The surface this binder covers is a patchwork of short helices, loops and a strand on an endonuclease/exonuclease/phosphatase family protein from Bacillaceae. It mixes aromatic side chains with charged groups and exposed backbone.

Target sequence: MNNFAKKNVNNKAVILGDYNTGLSEDAQGVPFYGMEFMRNLLDLGWIDTWRYTHGNFSGYSWYSTKGNGFRIDHVFASPILYEVILESYFSHQERMSKISDHSVLIVELAI

The binder is a nanobody, and it starts as: DVQLVESGGGLVQAGGSLGLSCAASGTIDGRNTMGWYRQAPGKQREMVATSSKLGRTDYADSAKGRFTISRDNAKNTVYLQMNSLKPEDTAVYYCNYYLYIPGRTPKDYWGQGTQVTVSS

The predicted pose of the binder on its target:
Amino acid sequence: MNNFAKKNVNNKAVILGDYNTGLSEDAQGVPFYGMEFMRNLLDLGWIDTWRYTHGNFSGYSWYSTKGNGFRIDHVFASPILYEVILESYFSHQERMSKISDHSVLIVELAI
Amino acid sequence: DVQLVESGGGLVQAGGSLGLSCAASGTIDGRNTMGWYRQAPGKQREMVATSSKLGRTDYADSAKGRFTISRDNAKNTVYLQMNSLKPEDTAVYYCNYYLYIPGRTPKDYWGQGTQVTVSS
């Protein structure tokens, strides 16, 4: 269980979590094995910053060799930060230029 | 609860333009995403454009350069200006409001749709 997430959900905190997973809407191919871990974090009140700012949009940070997209890069913000999340988006340039096999997730908060 | 009413659909010749509007009523939080989706006969519903609170917009590749989403938070209304229309843009266009509440499953609200038909 994620002890940091439970201890800090009521504090001003962010988690740069790499679960190598997502929810079912975050995968074009085979469903994620570990969706429960992300769901538990969200049930505690942590905000999926990208989903919060993009709604139903289908966006992906990594692609399989078959071309299926997966959103597996996440920044979670504690609920107290709800009103100060300004932007959350992927920079795909790094992945498309092959500097990285993942797109870079950028989150902008108002101090 | 949220209700969405689309308007502005119709018949237009290829190369023409059409403006859609979606008025939202009920409990609306302007920081939640609104957007336009479409469904052509025999196809799955697809995203066209979305707009967030701060005016961040996202477009499907098929819409980029031709369609512009805009939002008036004071009127709880989202617009889609469609230019350079093609027959493949023919579809029912749906407005969406995506309600994100920390700790709860997000909710989708959909309008009834407005038909856009582009003749060649």
């Amino acid at each position: 269980m994620n002890n940091f997430a439970k201890k800090n959900v009521n504090n001003k905190a962010v988690i740069l979590g790499d679960y190598n997973t997502g929810l079912s809407e975050d995968a074009q191919g085979v469903p994620f094995y570990g969706m429960e871990f992300m769901r538990n974090l969200l049930d505690l009140g942590w905000i999926d910053t990208w989903r919060y700012t993009h709604g139903n949009f289908s966006g992906y940070s990594w692609y399989s060799t078959k071309g299926n997209g997966f959103r597996i890069d996440h920044v979670f913000a504690s609920p107290i930060l709800y009103e100060v999340i300004l932007e959350s988006y992927f920079s795909h340039q790094e992945r498309m230029s092959k500097i990285s096999d993942h797109s870079v997730l950028i989150v902008e908060l108002a101090i | 609860d949220v209700q969405l009413v689309e308007s502005g659909g119709g018949l237009v010749q290829a190369g023409g333009s059409l403006g859609l509007s979606c008025a939202a009523s009920g409990t609306i939080d302007g920081r939640n995403t609104m957007g336009w989706y479409r469904q052509a006969p025999g196809k799955q519903r697809e995203m066209v454009a979305t707009s967030s609170k701060l005016g961040r917009t996202d477009y499907a590749d098929s819409a980029k350069g031709r369609f512009t989403i805009s939002r008036d938070n004071a009127k709880n209304t989202v617009y889609l200006q469609m230019n350079s229309l093609k027959p493949e843009d023919t579809a029912v266009y749906y407005c969406n409001y995506y309600l994100y509440i920390p700790g709860r499953t997000p909710k989708d609200y959909w309008g009834q749709g407005t038909q856009v038909t582009v003749s060649s």

Every structure and binding effect here comes from a computer model, not from the bench. Residues are numbered sequentially along each chain, not by an antibody scheme. Each design makes one or two swaps in the binder and is compared with the reference, the best design so far.

If T33V were made in CDR1, would binding suffer?

Prediction: No, it would improve. Binder Thr33 hydrogen-bonds to the backbone of target Thr53 and rests against His54 and Gly55. Valine gives up the bond but keeps the packing, and binder Tyr100 gains contact with target Asp48. A similarly shaped nonpolar group apparently suits this spot better. This becomes the reference.

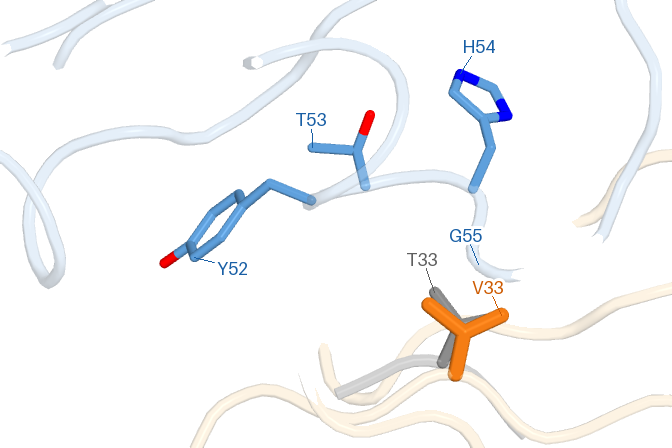
T33V beside target Tyr52 to Gly55, with the old side chain gray, the new one orange and the target's residues blue. Here and below, any dashes link polar atoms that lie close in one sampled model; the text goes by what most predictions agree on, which may be fewer bonds.

Do R31Y in CDR1 and D58N in CDR2 leave affinity intact?

Prediction: No, it drops sharply. Tyrosine still lies against target Tyr52 and Tyr82, but lacks the arginine's salt bridge to Glu83 and several of its hydrogen bonds. Binder Asn58 loses the aspartate's bond to target His54. Either swap could be responsible.

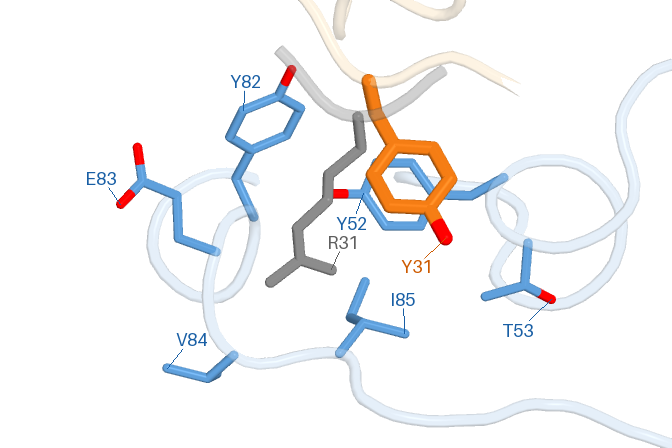
R31Y with target Tyr52, Thr53 and Tyr82 to Ile85.

Does D108Y in CDR3 sacrifice binding strength?

Prediction: Yes, a great deal. Binder Asp108 hydrogen-bonds to target Asn56, whereas tyrosine finds no stable partner. Binder Val33 and Asp58 also lose contacts with target His54, suggesting that the disturbance spreads.

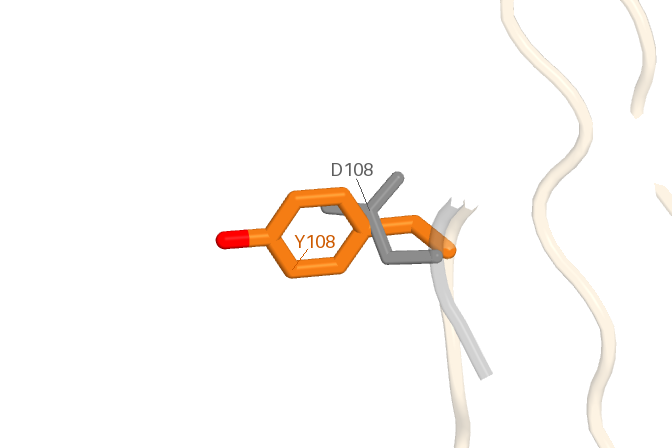
D108Y, with the old binder laid onto the new pose and no target residue close enough to draw.

Would a variant with T50I and D58Y, both in CDR2, bind better or worse than the reference?

Prediction: Neither, it is about the same. Isoleucine settles against target His54 and Phe57, which threonine only grazes. Binder Tyr58 packs against His54 but gives up the aspartate's hydrogen bond and its Phe57 contact. Gains and losses may cancel, and the reference stays.

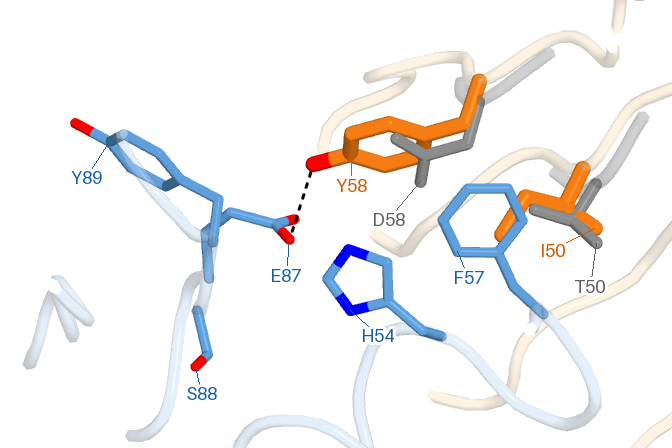
T50I and D58Y with target His54, Phe57 and Glu87 to Tyr89.

Will Y59S in CDR2 let the binder engage the target more strongly?

Prediction: No, about as strongly. Both side chains only brush target Phe57, so the ring probably contributes little. The swap is not kept.

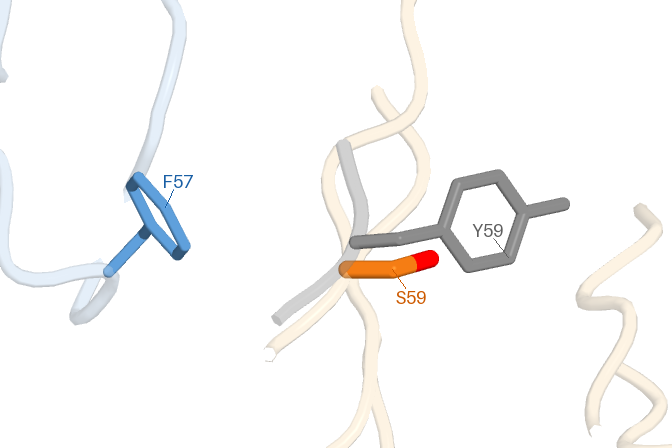
Y59S near target Phe57.

Do G30T in CDR1 and Y98D in CDR3 cost us any binding?

Prediction: Yes, a lot, and the model cannot place the binder reliably. Binder Gly30 hardly meets target Tyr82, while Tyr98 lies across target Arg51, Gly55 and Asn56. Losing that broad ring is the likelier cause, though the pair does not isolate it.

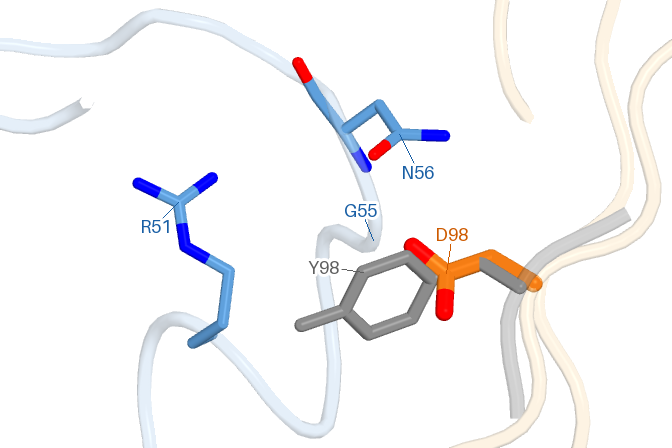
Y98D with target Arg51, Gly55 and Asn56.

If Y100F were made in CDR3, would binding suffer?

Prediction: Yes, badly. Binder Tyr100 sits among target Ile47, Asp48, Arg51 and Tyr52 and hydrogen-bonds to the Asp48 backbone. Phenylalanine keeps the main-chain bond to target Tyr82 but loses Asp48 and Arg51. Since only a hydroxyl is removed, that group seems to anchor the ring.

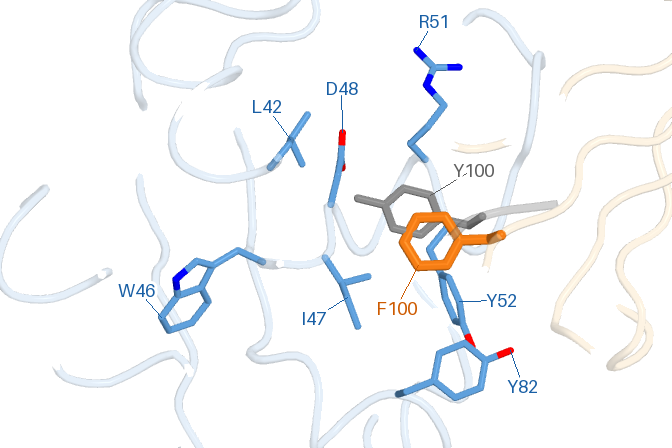
Y100F among target residues including Ile47, Asp48, Arg51, Tyr52 and Tyr82.

Do V33D in CDR1 and L54F in CDR2 leave affinity intact?

Prediction: No, it falls steeply, with no trustworthy pose. One swap brings charge to the contact with target His54 and Gly55, and the other enlarges the leucine that rests on target Leu86. This design cannot separate them.

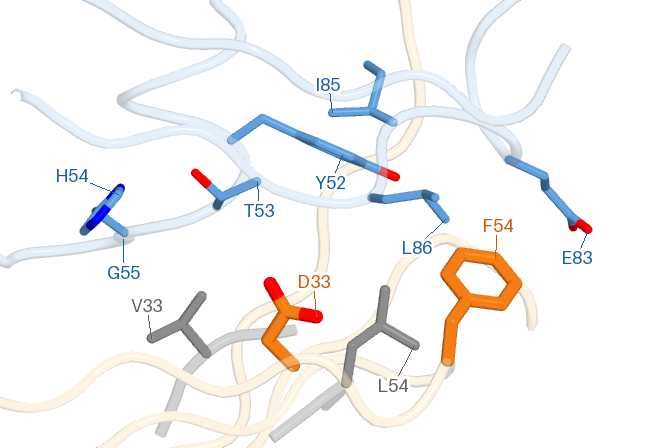
V33D and L54F with target Tyr52 to Gly55, Glu83, Ile85 and Leu86.

Does V33D alone sacrifice binding strength?

Prediction: Yes, heavily, and again the pose is uncertain. Aspartate is enough to do the damage, probably because pressing a carboxylate against target His54 and Gly55 strips away its water without compensation. The effect of L54F remains unknown.

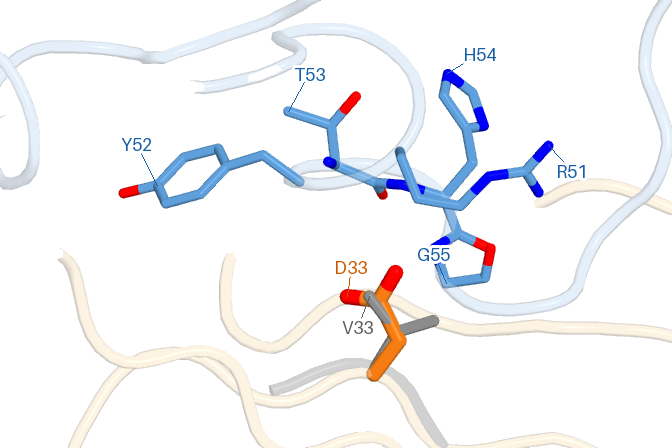
V33D laid onto the earlier design's pose, beside target Arg51 to Gly55.

Does V33I bind better or worse than the reference?

Prediction: Neither, they are about level. Isoleucine keeps target His54 and trades Gly55 for Thr53. There seems to be room for another nonpolar carbon but no reward for it, so valine stays.

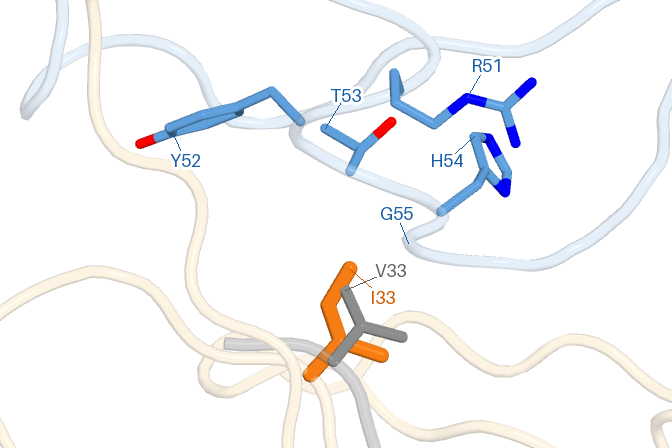
V33I beside target Arg51 to Gly55.

Will P102Y in CDR3 let the binder engage more strongly?

Prediction: No, far less strongly, and no convincing complex emerges. Binder Pro102 nestles against target Ile47 and Tyr82. Tyrosine may be too large for that space, and it also removes proline's restraint on the loop.

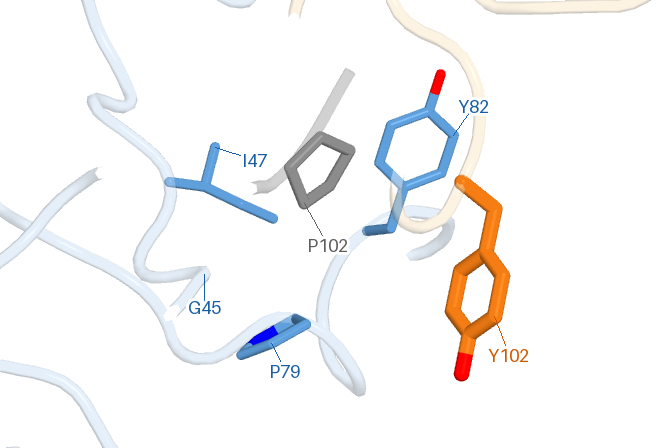
P102Y laid onto the earlier design's pose, with target Gly45, Ile47, Pro79 and Tyr82.

Does D108G in CDR3 cost us any binding?

Prediction: Yes, a large amount. Glycine cannot make the side-chain bond to target Asn56, and CDR2 loses packing against target His54, Phe57 and Leu86. With both a bulky and a minimal replacement faring poorly, the aspartate's hydrogen bond looks important.

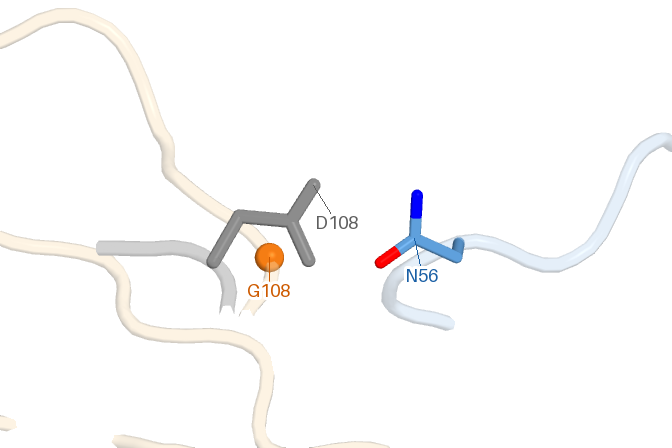
D108G near target Asn56.

If G103A were made in CDR3, would binding suffer?

Prediction: No, it would improve. Both residues merely skim target Leu42, Asp43 and Gly45, so contacts do not explain the gain. Alanine may steady the loop by limiting backbone freedom. This becomes the reference, carrying T33V and G103A.

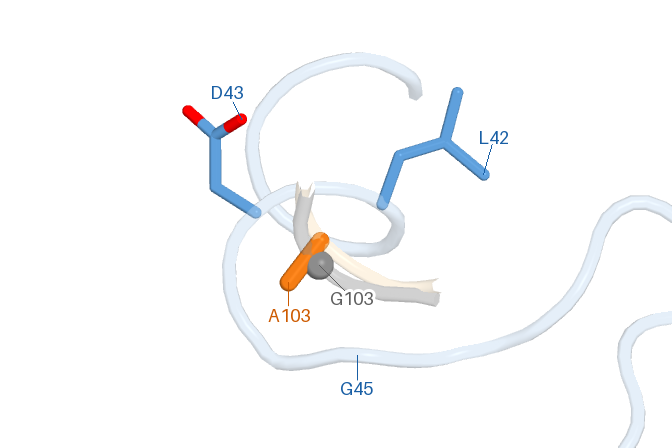
G103A near target Leu42, Asp43 and Gly45.

Do Y98N and A103M, both in CDR3, leave affinity intact?

Prediction: No, it plunges, leaving the pose unresolved. Asparagine offers much less surface than tyrosine to target Arg51, Gly55 and Asn56, while methionine adds bulk near target Leu42. Either could contribute.

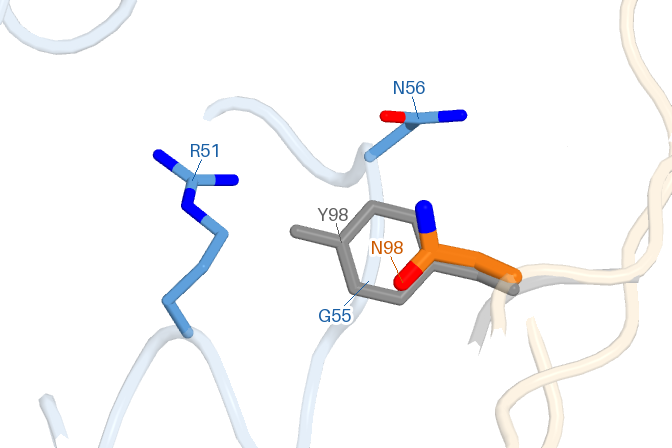
Y98N with target Arg51, Gly55 and Asn56.

Do R31N in CDR1 and S52W in CDR2 sacrifice binding strength?

Prediction: No, strength improves. Binder Ser52 scarcely reaches target Thr53, but tryptophan spreads over Tyr52 and Thr53 and hydrogen-bonds to the Leu86 backbone. Binder Asn31 makes fewer bonds than arginine, yet still packs on target Tyr52 and bonds to Glu83. Neither swap can take sole credit, and both join the reference.

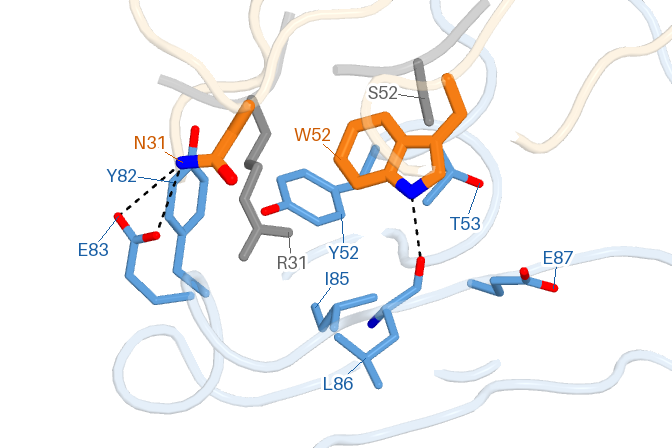
R31N and S52W with target Tyr52, Thr53, Tyr82, Glu83 and Ile85 to Glu87.

Does a variant with Y100L in CDR3 bind better or worse than the reference?

Prediction: Much worse, with no dependable placement. Leucine has neither the flat ring that lies among target Ile47, Arg51 and Tyr52 nor a hydroxyl for the Asp48 backbone. As with phenylalanine, hydrophobicity alone appears insufficient.

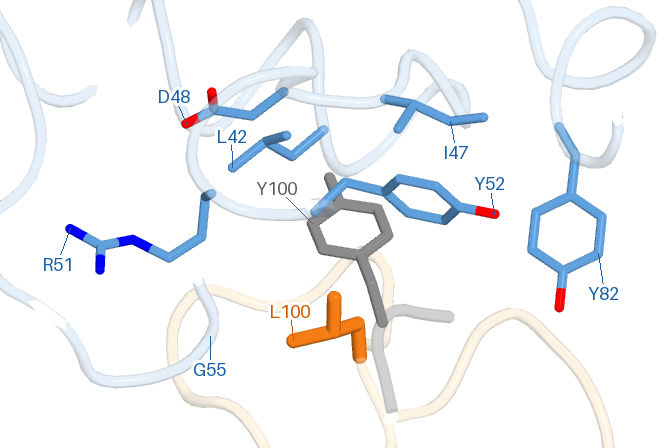
Y100L among target residues including Ile47, Asp48, Arg51, Tyr52 and Tyr82.

Will Y98V in CDR3 let the binder engage more strongly?

Prediction: No, much less strongly, and the model settles on no clear pose. Valine is probably too short to span target Arg51, Gly55 and Asn56. This lone swap points to the tyrosine itself as important, consistent with both paired designs that replaced it.

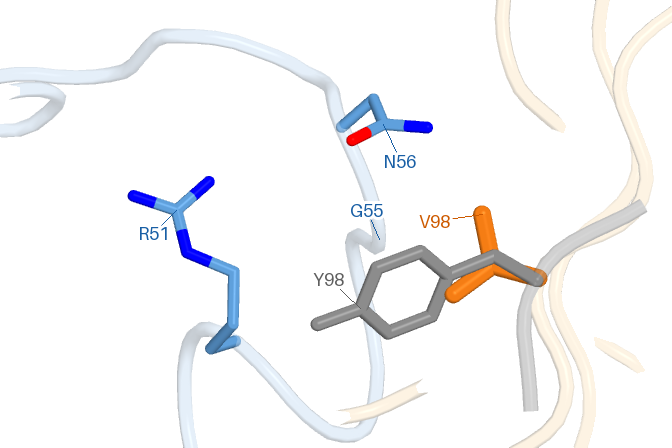
Y98V laid onto the earlier design's pose, with target Arg51, Gly55 and Asn56.

Do Y100D and P102E, both in CDR3, cost us any binding?

Prediction: Yes, severely, and no credible pose remains. The tyrosine and proline together cover target Ile47, with the proline also meeting Gly45, Pro79 and Tyr82. Two carboxylates are likely a poor match for this largely nonpolar patch beside target Asp48, though their separate effects are unknown.

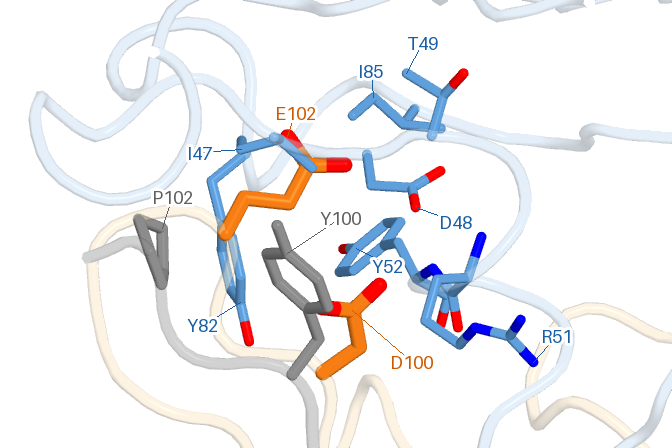
Y100D and P102E laid onto the earlier design's pose, among target residues including Ile47, Asp48, Tyr52 and Tyr82.

The best design overall carries R31N, T33V, S52W and G103A. It is predicted to bind far better than the start, with a confidently modelled interface.

Final sequence: DVQLVESGGGLVQAGGSLGLSCAASGTIDGNNVMGWYRQAPGKQREMVATSWKLGRTDYADSAKGRFTISRDNAKNTVYLQMNSLKPEDTAVYYCNYYLYIPARTPKDYWGQGTQVTVSS

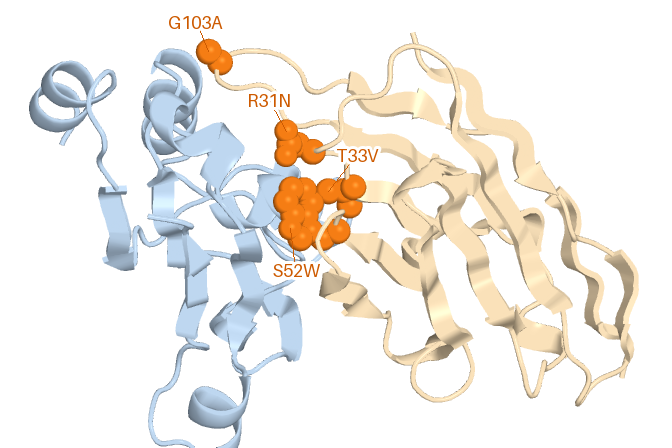
The final complex, with the target pale blue, the binder pale orange and the side chains that differ from the start as orange spheres.

So what does this target want? The predictions favor a binder built around CDR3: Tyr98 across target Arg51, Gly55 and Asn56, Tyr100 with its hydroxyl at the target's Asp48 backbone, compact Pro102 against target Ile47 and Tyr82, and Asp108 bonded to target Asn56. Alanine is preferred to glycine at binder position 103.

Elsewhere, they favor valine or isoleucine at binder position 33, against target His54, and the pairing of Asn31 with Trp52 around target Tyr52. Binder position 59 tolerates serine, and positions 50 and 58 accept isoleucine and tyrosine together. The models argue against negative charge at binder position 33, shrinking either CDR3 tyrosine even by the hydroxyl at 100, a bulky ring at 102, and giving up the hydrogen bond at 108.